Target, the DED domain-containing protein of Pocillopora damicornis: MAQSTPPPNISLPARNTAEFNAFLAKIADQITEEELEEMKFLCDRSQTNNSLPRGKLHAIINPREFLSFLRHHDKICLEDVSYLLWLLRNVGRSELAASVEEQDT

Starting nanobody, numbered sequentially along the chain: EVQLVESGGGVVQPGGSLRLSCVASRISFSGRIVAWYRQTPGNQRDWLATITTDDNTLYADSVKGRFTVSRDNAKNTVYLQMNSLRPEDTALYYCRDRDGNYWGQGTLVTVSS

Backbone model:
């Protein structure tokens, strides 16, 4: 992974729901509008049969709301953020994804 | 070596329309992710629209319904159609090839009465 930019300053994944929500908020604050729309597009195209209501997905314009939506629909949780990592990598934020993984070990 | 050139900017009244062009040399836009941005002095560059590898289009909330991005592979050109222009759309407009991270030099759009 390229090291020309500093890694994001993101807390380790949380051990409880409150810490997890704070973690998601800090990640969300680093997502641009461009990246959010790309993530929404990827979610829509990658779902095979239902799990994310498309009308609600397309209406989201706030990254914090987006990550909350994914958590509510069980795409991410305390124990498994792999879907979030996949989204981050696919919108060009591999450094952010690596930062999250690095702290998880 | 790779060059992106924007054109079509100018002065227009509020409510008017303009079509911007971005022409590439030394690369083919076919199958590439190309995006439009704008910038006013002293501010960060704002993303406006993206055309994906399969010609799906994505838009910033601020321009959705007014701006349309499209691609003409025969002319190696990506367009930004801008309708219902407002004074706050006044800016320098850039295209970018996301794959190679190439930028144009920009074309100025001024919307004033």
């Amino acid at each position: 992974m390229a090291q020309s930019t500093p890694p994001p300053n993101i807390s380790l994944p949380a051990r409880n729901t409150a810490e997890f929500n704070a973690f998601l908020a800090k990640i969300a604050d680093q997502i641009t509008e461009e990246e959010l729309e790309e993530m929404k597009f990827l979610c829509d195209r990658s779902q095979t049969n239902n799990s994310l209501p498309r009308g609600k997905l397309h209406a989201i314009i706030n990254p914090r709301e987006f990550l909350s939506f994914l958590r509510h629909h069980d795409k991410i949780c305390l124990e498994d953020v792999s879907y979030l990592l996949w989204l981050l990598r696919n919108v060009g934020r591999s450094e952010l994804a690596a930062s999250v993984e690095e702290q998880d070990t | 070596e790779v060059q992106l050139v924007e054109s079509g900017g100018g002065v227009v009244q509020p409510g008017g329309s303009l079509r911007l062009s971005c022409v590439a040399s030394r690369i083919s836009f076919s199958g590439r992710i190309v995006a439009w941005y704008r910038q006013t002095p002293g501010n960060q560059r704002d993303w406006l629209a993206t055309i994906t590898t399969d010609d799906n289009t994505l838009y910033a909330d601020s321009v959705k319904g007014r701006f349309t991005v499209s691609r003409d592979n025969a002319k190696n050109t990506v367009y930004l159609q801008m309708n219902s222009l407002r004074p706050e759309d006044t800016a320098l407009y850039y295209c970018r090839d996301r794959d190679g991270n190439y930028w144009g030099q920009g074309t100025l759009v001024t919307v004033s009465s």

All structures and effects described here come from computation, not from experiment.

## Trial 1: Position 50

Predicted effect on affinity, Thr50His: strongly detrimental. In the binder's CDR2, Thr50 just grazes target Glu34 and Glu38, and with histidine no reliable binding mode emerges. The ring may be too bulky for this spot. The starting design remains the template, the design that mutations are made on and compared with.

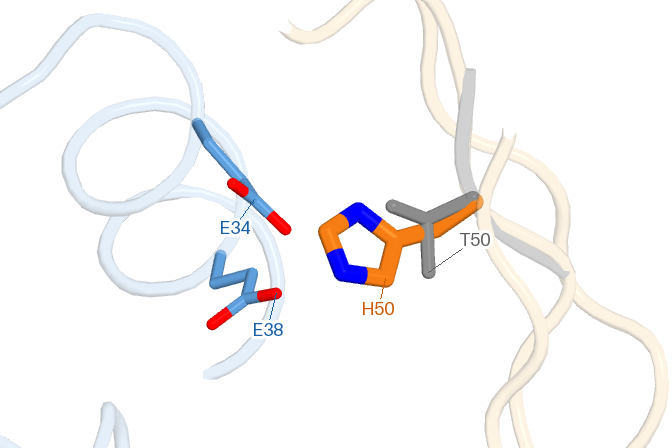
Thr50His overlaid on the template's pose, with the old side chain gray, the new one orange and target Glu34 and Glu38 blue. Dashes in these pictures mark polar contacts in a single prediction; only those that persist from model to model count as bonds in the text.

## Trial 2: Positions 54, 58 and 98

Introduced into the template, Asp54Lys/Leu58Pro/Arg98Trp produces a large predicted loss in binding. In the template, Asp54 forms a salt bridge with target Arg45, Leu58 rests on target Glu38 and Phe41, and CDR3's Arg98 pairs with target Glu34 and Glu38. The variant cannot be placed with confidence, plausibly because it gives up both charge pairings and puts proline in a strand.

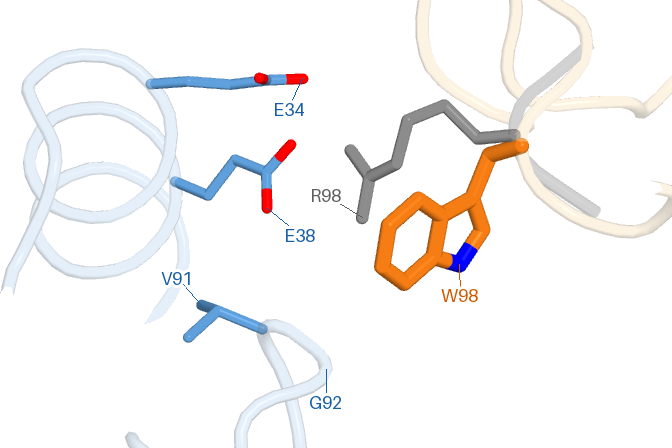
Arg98Trp overlaid on the template's pose, with target Glu34, Glu38, Val91 and Gly92.

## Trial 3: Positions 28, 31 and 58

The Ser28Ile/Gly31Leu/Leu58Phe variant versus the template: the variant is expected to bind much more weakly. No convincing complex forms. Ser28 and Gly31 in CDR1 make no lasting target contact, so suspicion falls on phenylalanine crowding target Glu38 and Phe41, although losing the glycine could also reshape CDR1.

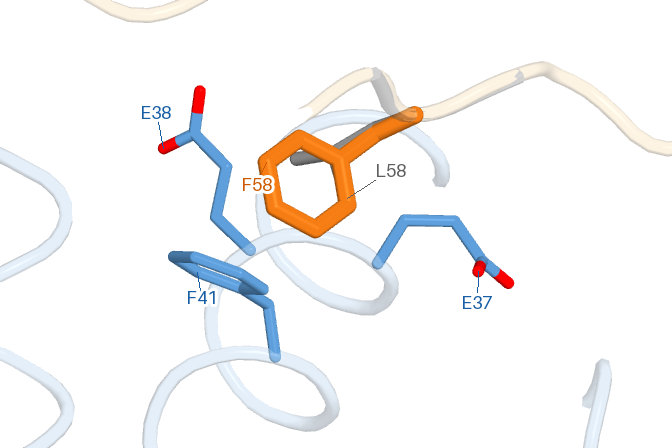
Leu58Phe overlaid on the template's pose, with target Glu37, Glu38 and Phe41.

## Trial 4: Positions 54, 58 and 98

Flagging Asp54Lys/Leu58Met/Arg98Lys: predicted to be far looser than the template. Methionine and lysine are conservative replacements at 58 and 98, yet the binder finds no clear position. Lys54 puts a positive charge where aspartate paired with target Arg45, a possible cause that this trial does not isolate.

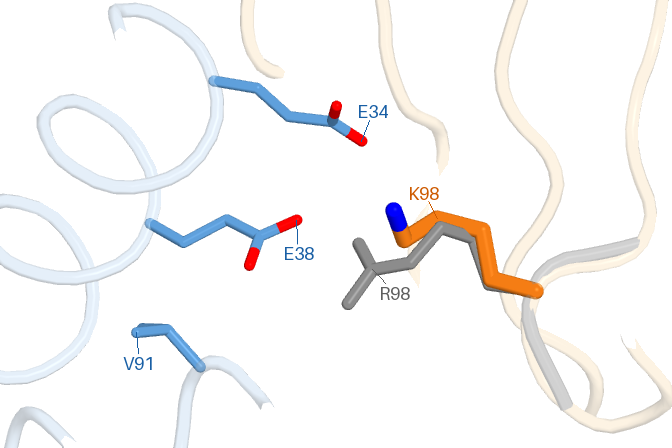
Arg98Lys overlaid on the template's pose, with target Glu34, Glu38 and Val91.

## Trial 5: Positions 50, 56 and 59

Thr50Lys/Asn56Phe/Tyr59Ser: a much worse binder, by prediction. In the template's CDR2, Asn56 lies against target Phe41 and Tyr59 brushes target Glu37. Lysine near glutamates and phenylalanine beside an aromatic ring look complementary, but the variant docks unreliably, perhaps for lack of room.

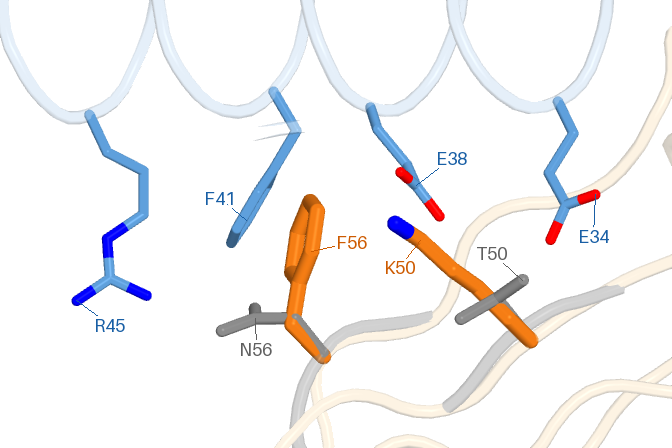
Thr50Lys/Asn56Phe overlaid on the template's pose, with target Glu34, Glu38, Phe41 and Arg45.

## Trial 6: Positions 50 and 56

With Thr50Asp/Asn56Ile in place, the modelled binder appears to fall far short of the template. Its placement is uncertain. Aspartate may be repelled by target Glu34 and Glu38, while isoleucine removes the polar amide next to target Phe41.

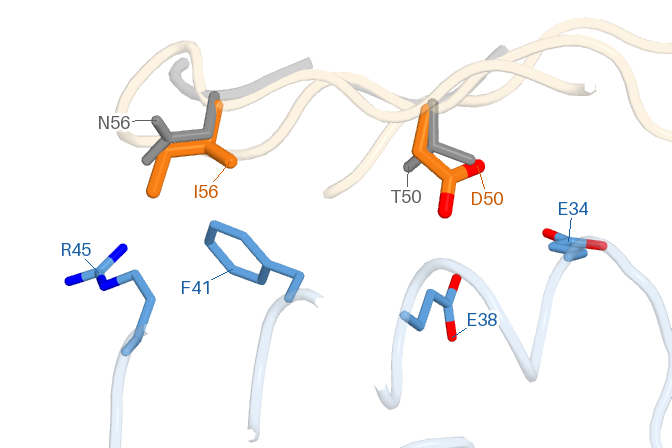
Thr50Asp/Asn56Ile overlaid on the template's pose, with target Glu34, Glu38, Phe41 and Arg45.

## Trial 7: Position 52

Predicted effect on affinity, Thr52Leu: beneficial. Threonine at this CDR2 position hardly reaches target Phe41, whereas leucine packs against it. The longer, nonpolar side chain probably buries more of the aromatic ring. This variant becomes the template.

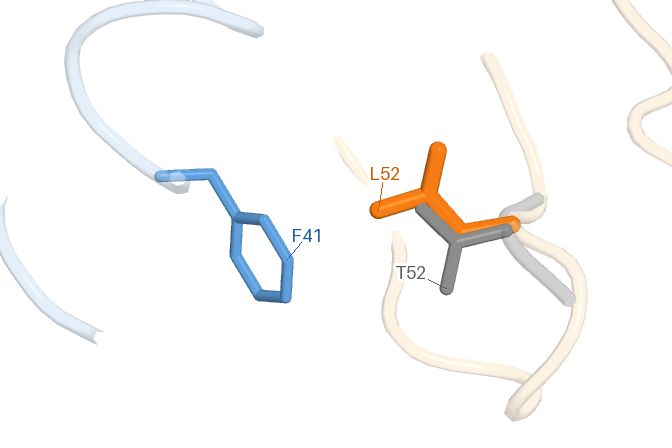
Thr52Leu beside target Phe41.

## Trial 8: Positions 33 and 58

Introduced into the template, Ile33Val/Leu58Val produces a large loss in computed binding. Ile33 in CDR1 has no consistent target contact, while Leu58 lies across target Glu37, Glu38 and Phe41. Trimming a carbon from each leaves no dependable complex. Thinner packing is possible, but the contacts do not establish the cause.

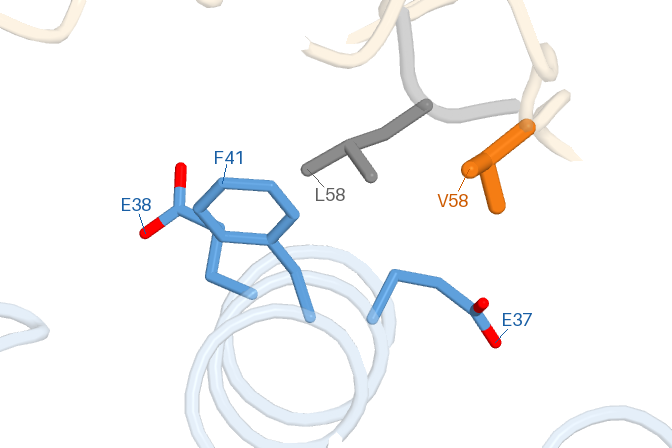
Leu58Val beside target Glu37, Glu38 and Phe41.

## Trial 9: Positions 53, 58 and 99

So, Thr53Ile/Leu58Val/Asp99Gln versus the template: the variant is predicted to bind tighter. Val58 keeps contact with target Glu38 and Phe41 but not Glu37. Ile53 in CDR2 newly grazes target Arg89, and CDR3 position 99 has no stable contact before or after.

The binder also shifts. Ile33 now meets target Val91, and Thr50 packs against and hydrogen-bonds to target Glu38. In exchange, framework Trp47 and Asp61 release target Glu33, and Arg98 loses its salt bridge to target Glu34. Leu58Val was also part of the previous trial's loss, so its effect seems to depend on context, and no single mutation earns the credit. All three enter the template.

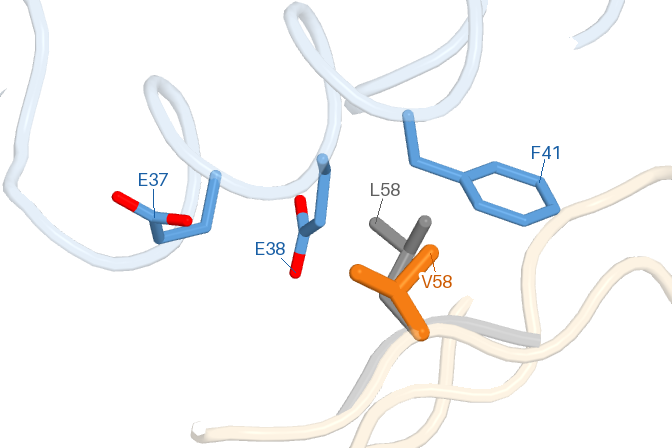
Leu58Val with target Glu37, Glu38 and Phe41, the previous binder overlaid on the new pose.

## Trial 10: Positions 33 and 98

Flagging Ile33Leu/Arg98Lys: expected to be looser than the template. Leu33 retains target Val91 and adds Asn90. Lys98 bridges to target Glu34 as well as Glu38, but lacks arginine's hydrogen bond to the target's Val91 backbone. Binder Leu52 also comes away from target Glu38. These losses apparently outweigh the added contacts, and the template is kept.

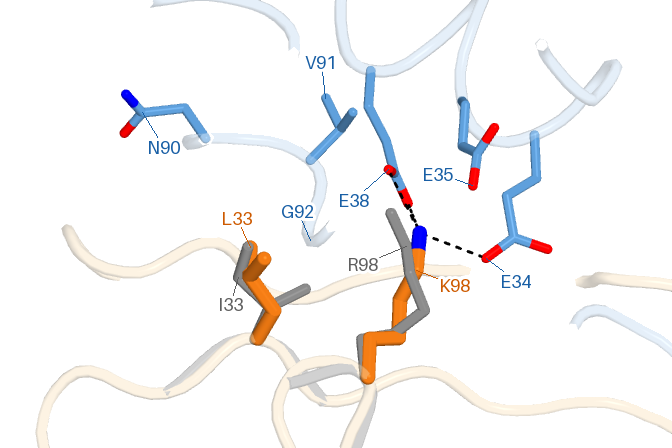
Ile33Leu/Arg98Lys with target Glu34, Glu38, Asn90 and Val91, the template overlaid on the new pose.

## Trial 11: Position 33

Ile33Gln: a far worse binder, as computed. Isoleucine makes a hydrophobic contact with target Val91, and the glutamine variant has no well-defined binding mode. A polar amide is probably a poor partner for that valine.

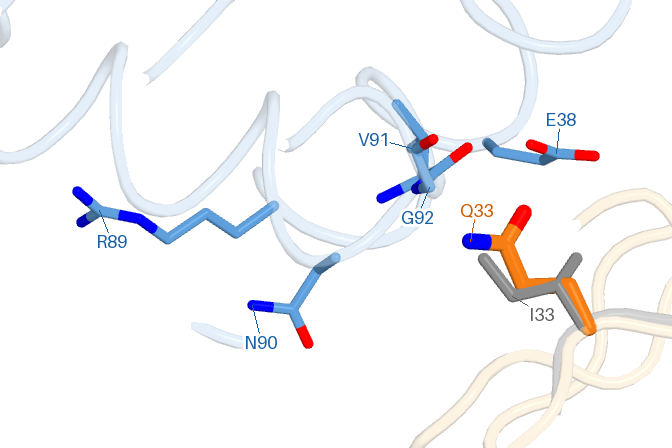
Ile33Gln overlaid on the template's pose, with target Glu38 and Arg89 through Gly92.

## Trial 12: Positions 33, 58 and 98

With Ile33Thr/Val58Phe/Arg98His in place, the binder is predicted to underperform the template badly. No credible complex results. Threonine offers target Val91 less nonpolar surface, phenylalanine may crowd target Glu38 and Phe41, and the short, mostly neutral histidine is unlikely to replace arginine's salt bridge with target Glu38. Any of these could contribute.

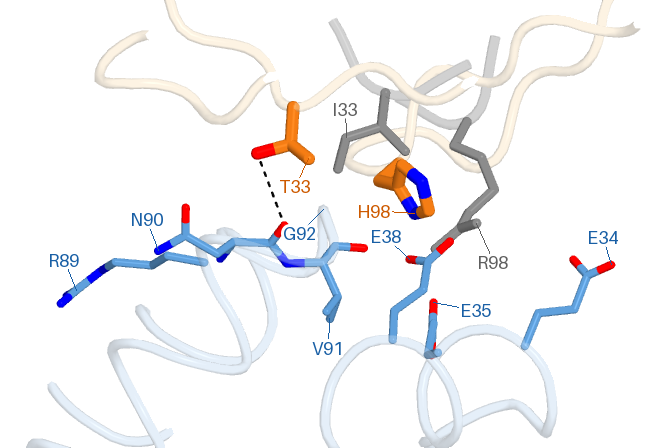
Ile33Thr/Arg98His with target Glu34, Glu35, Glu38 and Arg89 through Gly92.

## Trial 13: Position 52

Expected effect on affinity, Leu52Ala: strongly detrimental. In the shifted template, Leu52 sits against target Glu38 and Leu42, and with alanine the binder has no settled placement. A methyl group presumably cannot span that gap, which agrees with leucine's earlier advantage over threonine.

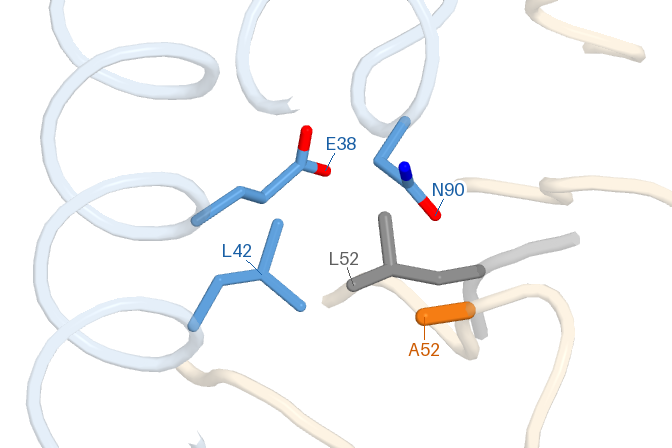
Leu52Ala with target Glu38, Leu42 and Asn90.

## Trial 14: Positions 33 and 54

Introduced into the template, Ile33Val/Asp54Glu produces a predicted gain in binding. Val33 preserves the contact with target Val91. Asp54 no longer has a regular partner, and the longer glutamate just reaches target Asn90. Binder Gln99 also settles against target Gly92. These modest changes do not show which mutation matters more, and both join the template. Val33 and Val58 fared poorly together in trial 8, so their suitability seems to depend on the surrounding sequence and pose.

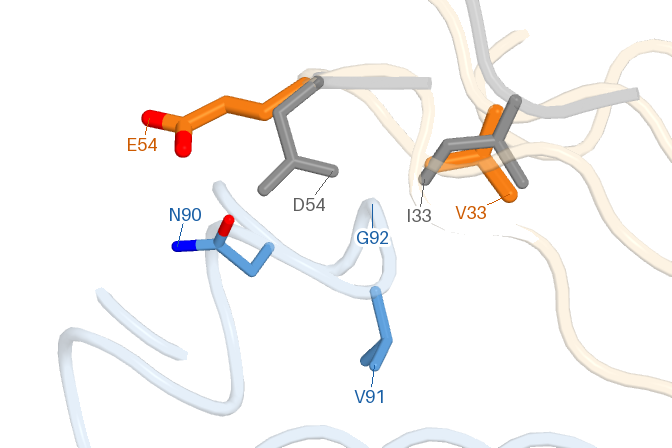
Ile33Val/Asp54Glu with target Asn90, Val91 and Gly92.

## Trial 15: Positions 33, 52 and 98

The Val33Trp/Leu52Arg/Arg98Leu variant versus the template: its modelled binding is far weaker. All three original residues touch target Val91, and the variant cannot be docked with any certainty. Tryptophan adds bulk, arginine brings charge against target Leu42 and Val91, and leucine at 98 can make neither of arginine's polar bonds, so the damage may be shared.

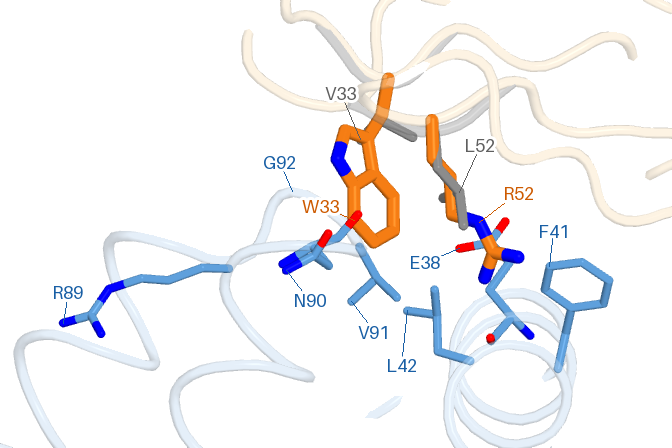
Val33Trp/Leu52Arg overlaid on the template's pose, with target Glu38, Phe41, Leu42 and Val91.

## Trial 16: Positions 50, 53 and 58

Flagging Thr50Tyr/Ile53Asp/Val58Leu: predicted to be much looser than the template. No trustworthy pose emerges. Tyrosine is probably too large to reproduce Thr50's hydrogen bond to target Glu38. Aspartate adds charge where Ile53 skims target Arg89, Asn90 and Gly92, and leucine, tolerated earlier at 58, may fit the shifted pose less well. The template is unchanged.

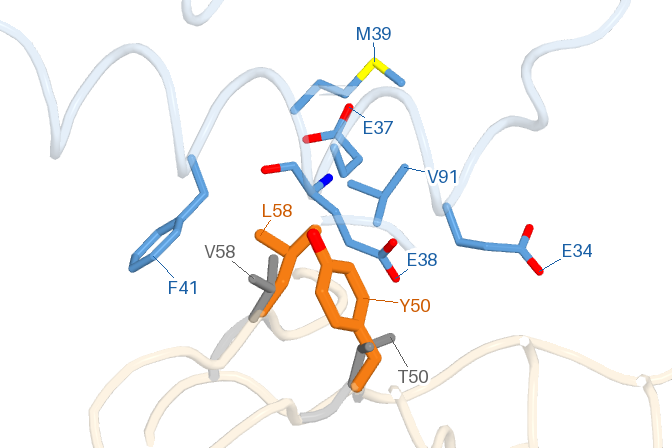
Thr50Tyr/Val58Leu overlaid on the template's pose, with target Glu34, Glu37, Glu38 and Phe41.

## What the target favors

The best design comes from trial 14: EVQLVESGGGVVQPGGSLRLSCVASRISFSGRVVAWYRQTPGNQRDWLATILIEDNTVYADSVKGRFTVSRDNAKNTVYLQMNSLRPEDTALYYCRDRQGNYWGQGTLVTVSS

It carries Ile33Val/Thr52Leu/Thr53Ile/Asp54Glu/Leu58Val/Asp99Gln and is predicted to bind far better than the starting nanobody, with moderate confidence in the modelled interface.

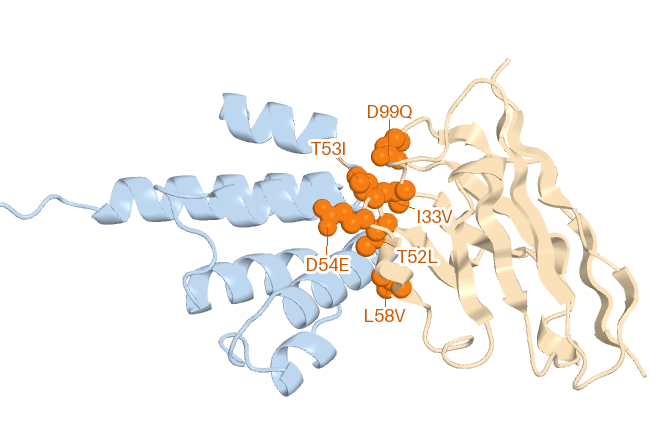
The final complex, with the target pale blue, the binder pale orange and side chains that differ from the start as orange spheres.

The predictions favor positive charges and hydrogen-bond donors facing the target's acidic helix. Binder Arg98 and Thr50 engage target Glu38, with Arg98 also bonding to the target's Val91 backbone. Binder Arg96 and framework Tyr37 hold target Glu34, and framework Trp47 covers target Glu34 and Glu37, though these three binder positions are untested by mutation.

Beside the acids, the predictions favor aliphatic side chains of moderate size: leucine at 52 against target Glu38, Leu42 and Val91, valine or isoleucine at 33 against target Val91, and, in the final pose, valine at 58 against target Glu38 and Phe41. Amides complete the rim, with binder Asn56 on target Phe41 and Arg45, and binder Gln99 on target Gly92.

Single mutations argue most directly against alanine at 52, glutamine at 33 and histidine at 50. Combined mutations suggest, less firmly, avoiding charge or bulk at 50, phenylalanine or proline at 58, lysine at 54, and replacement of Arg98.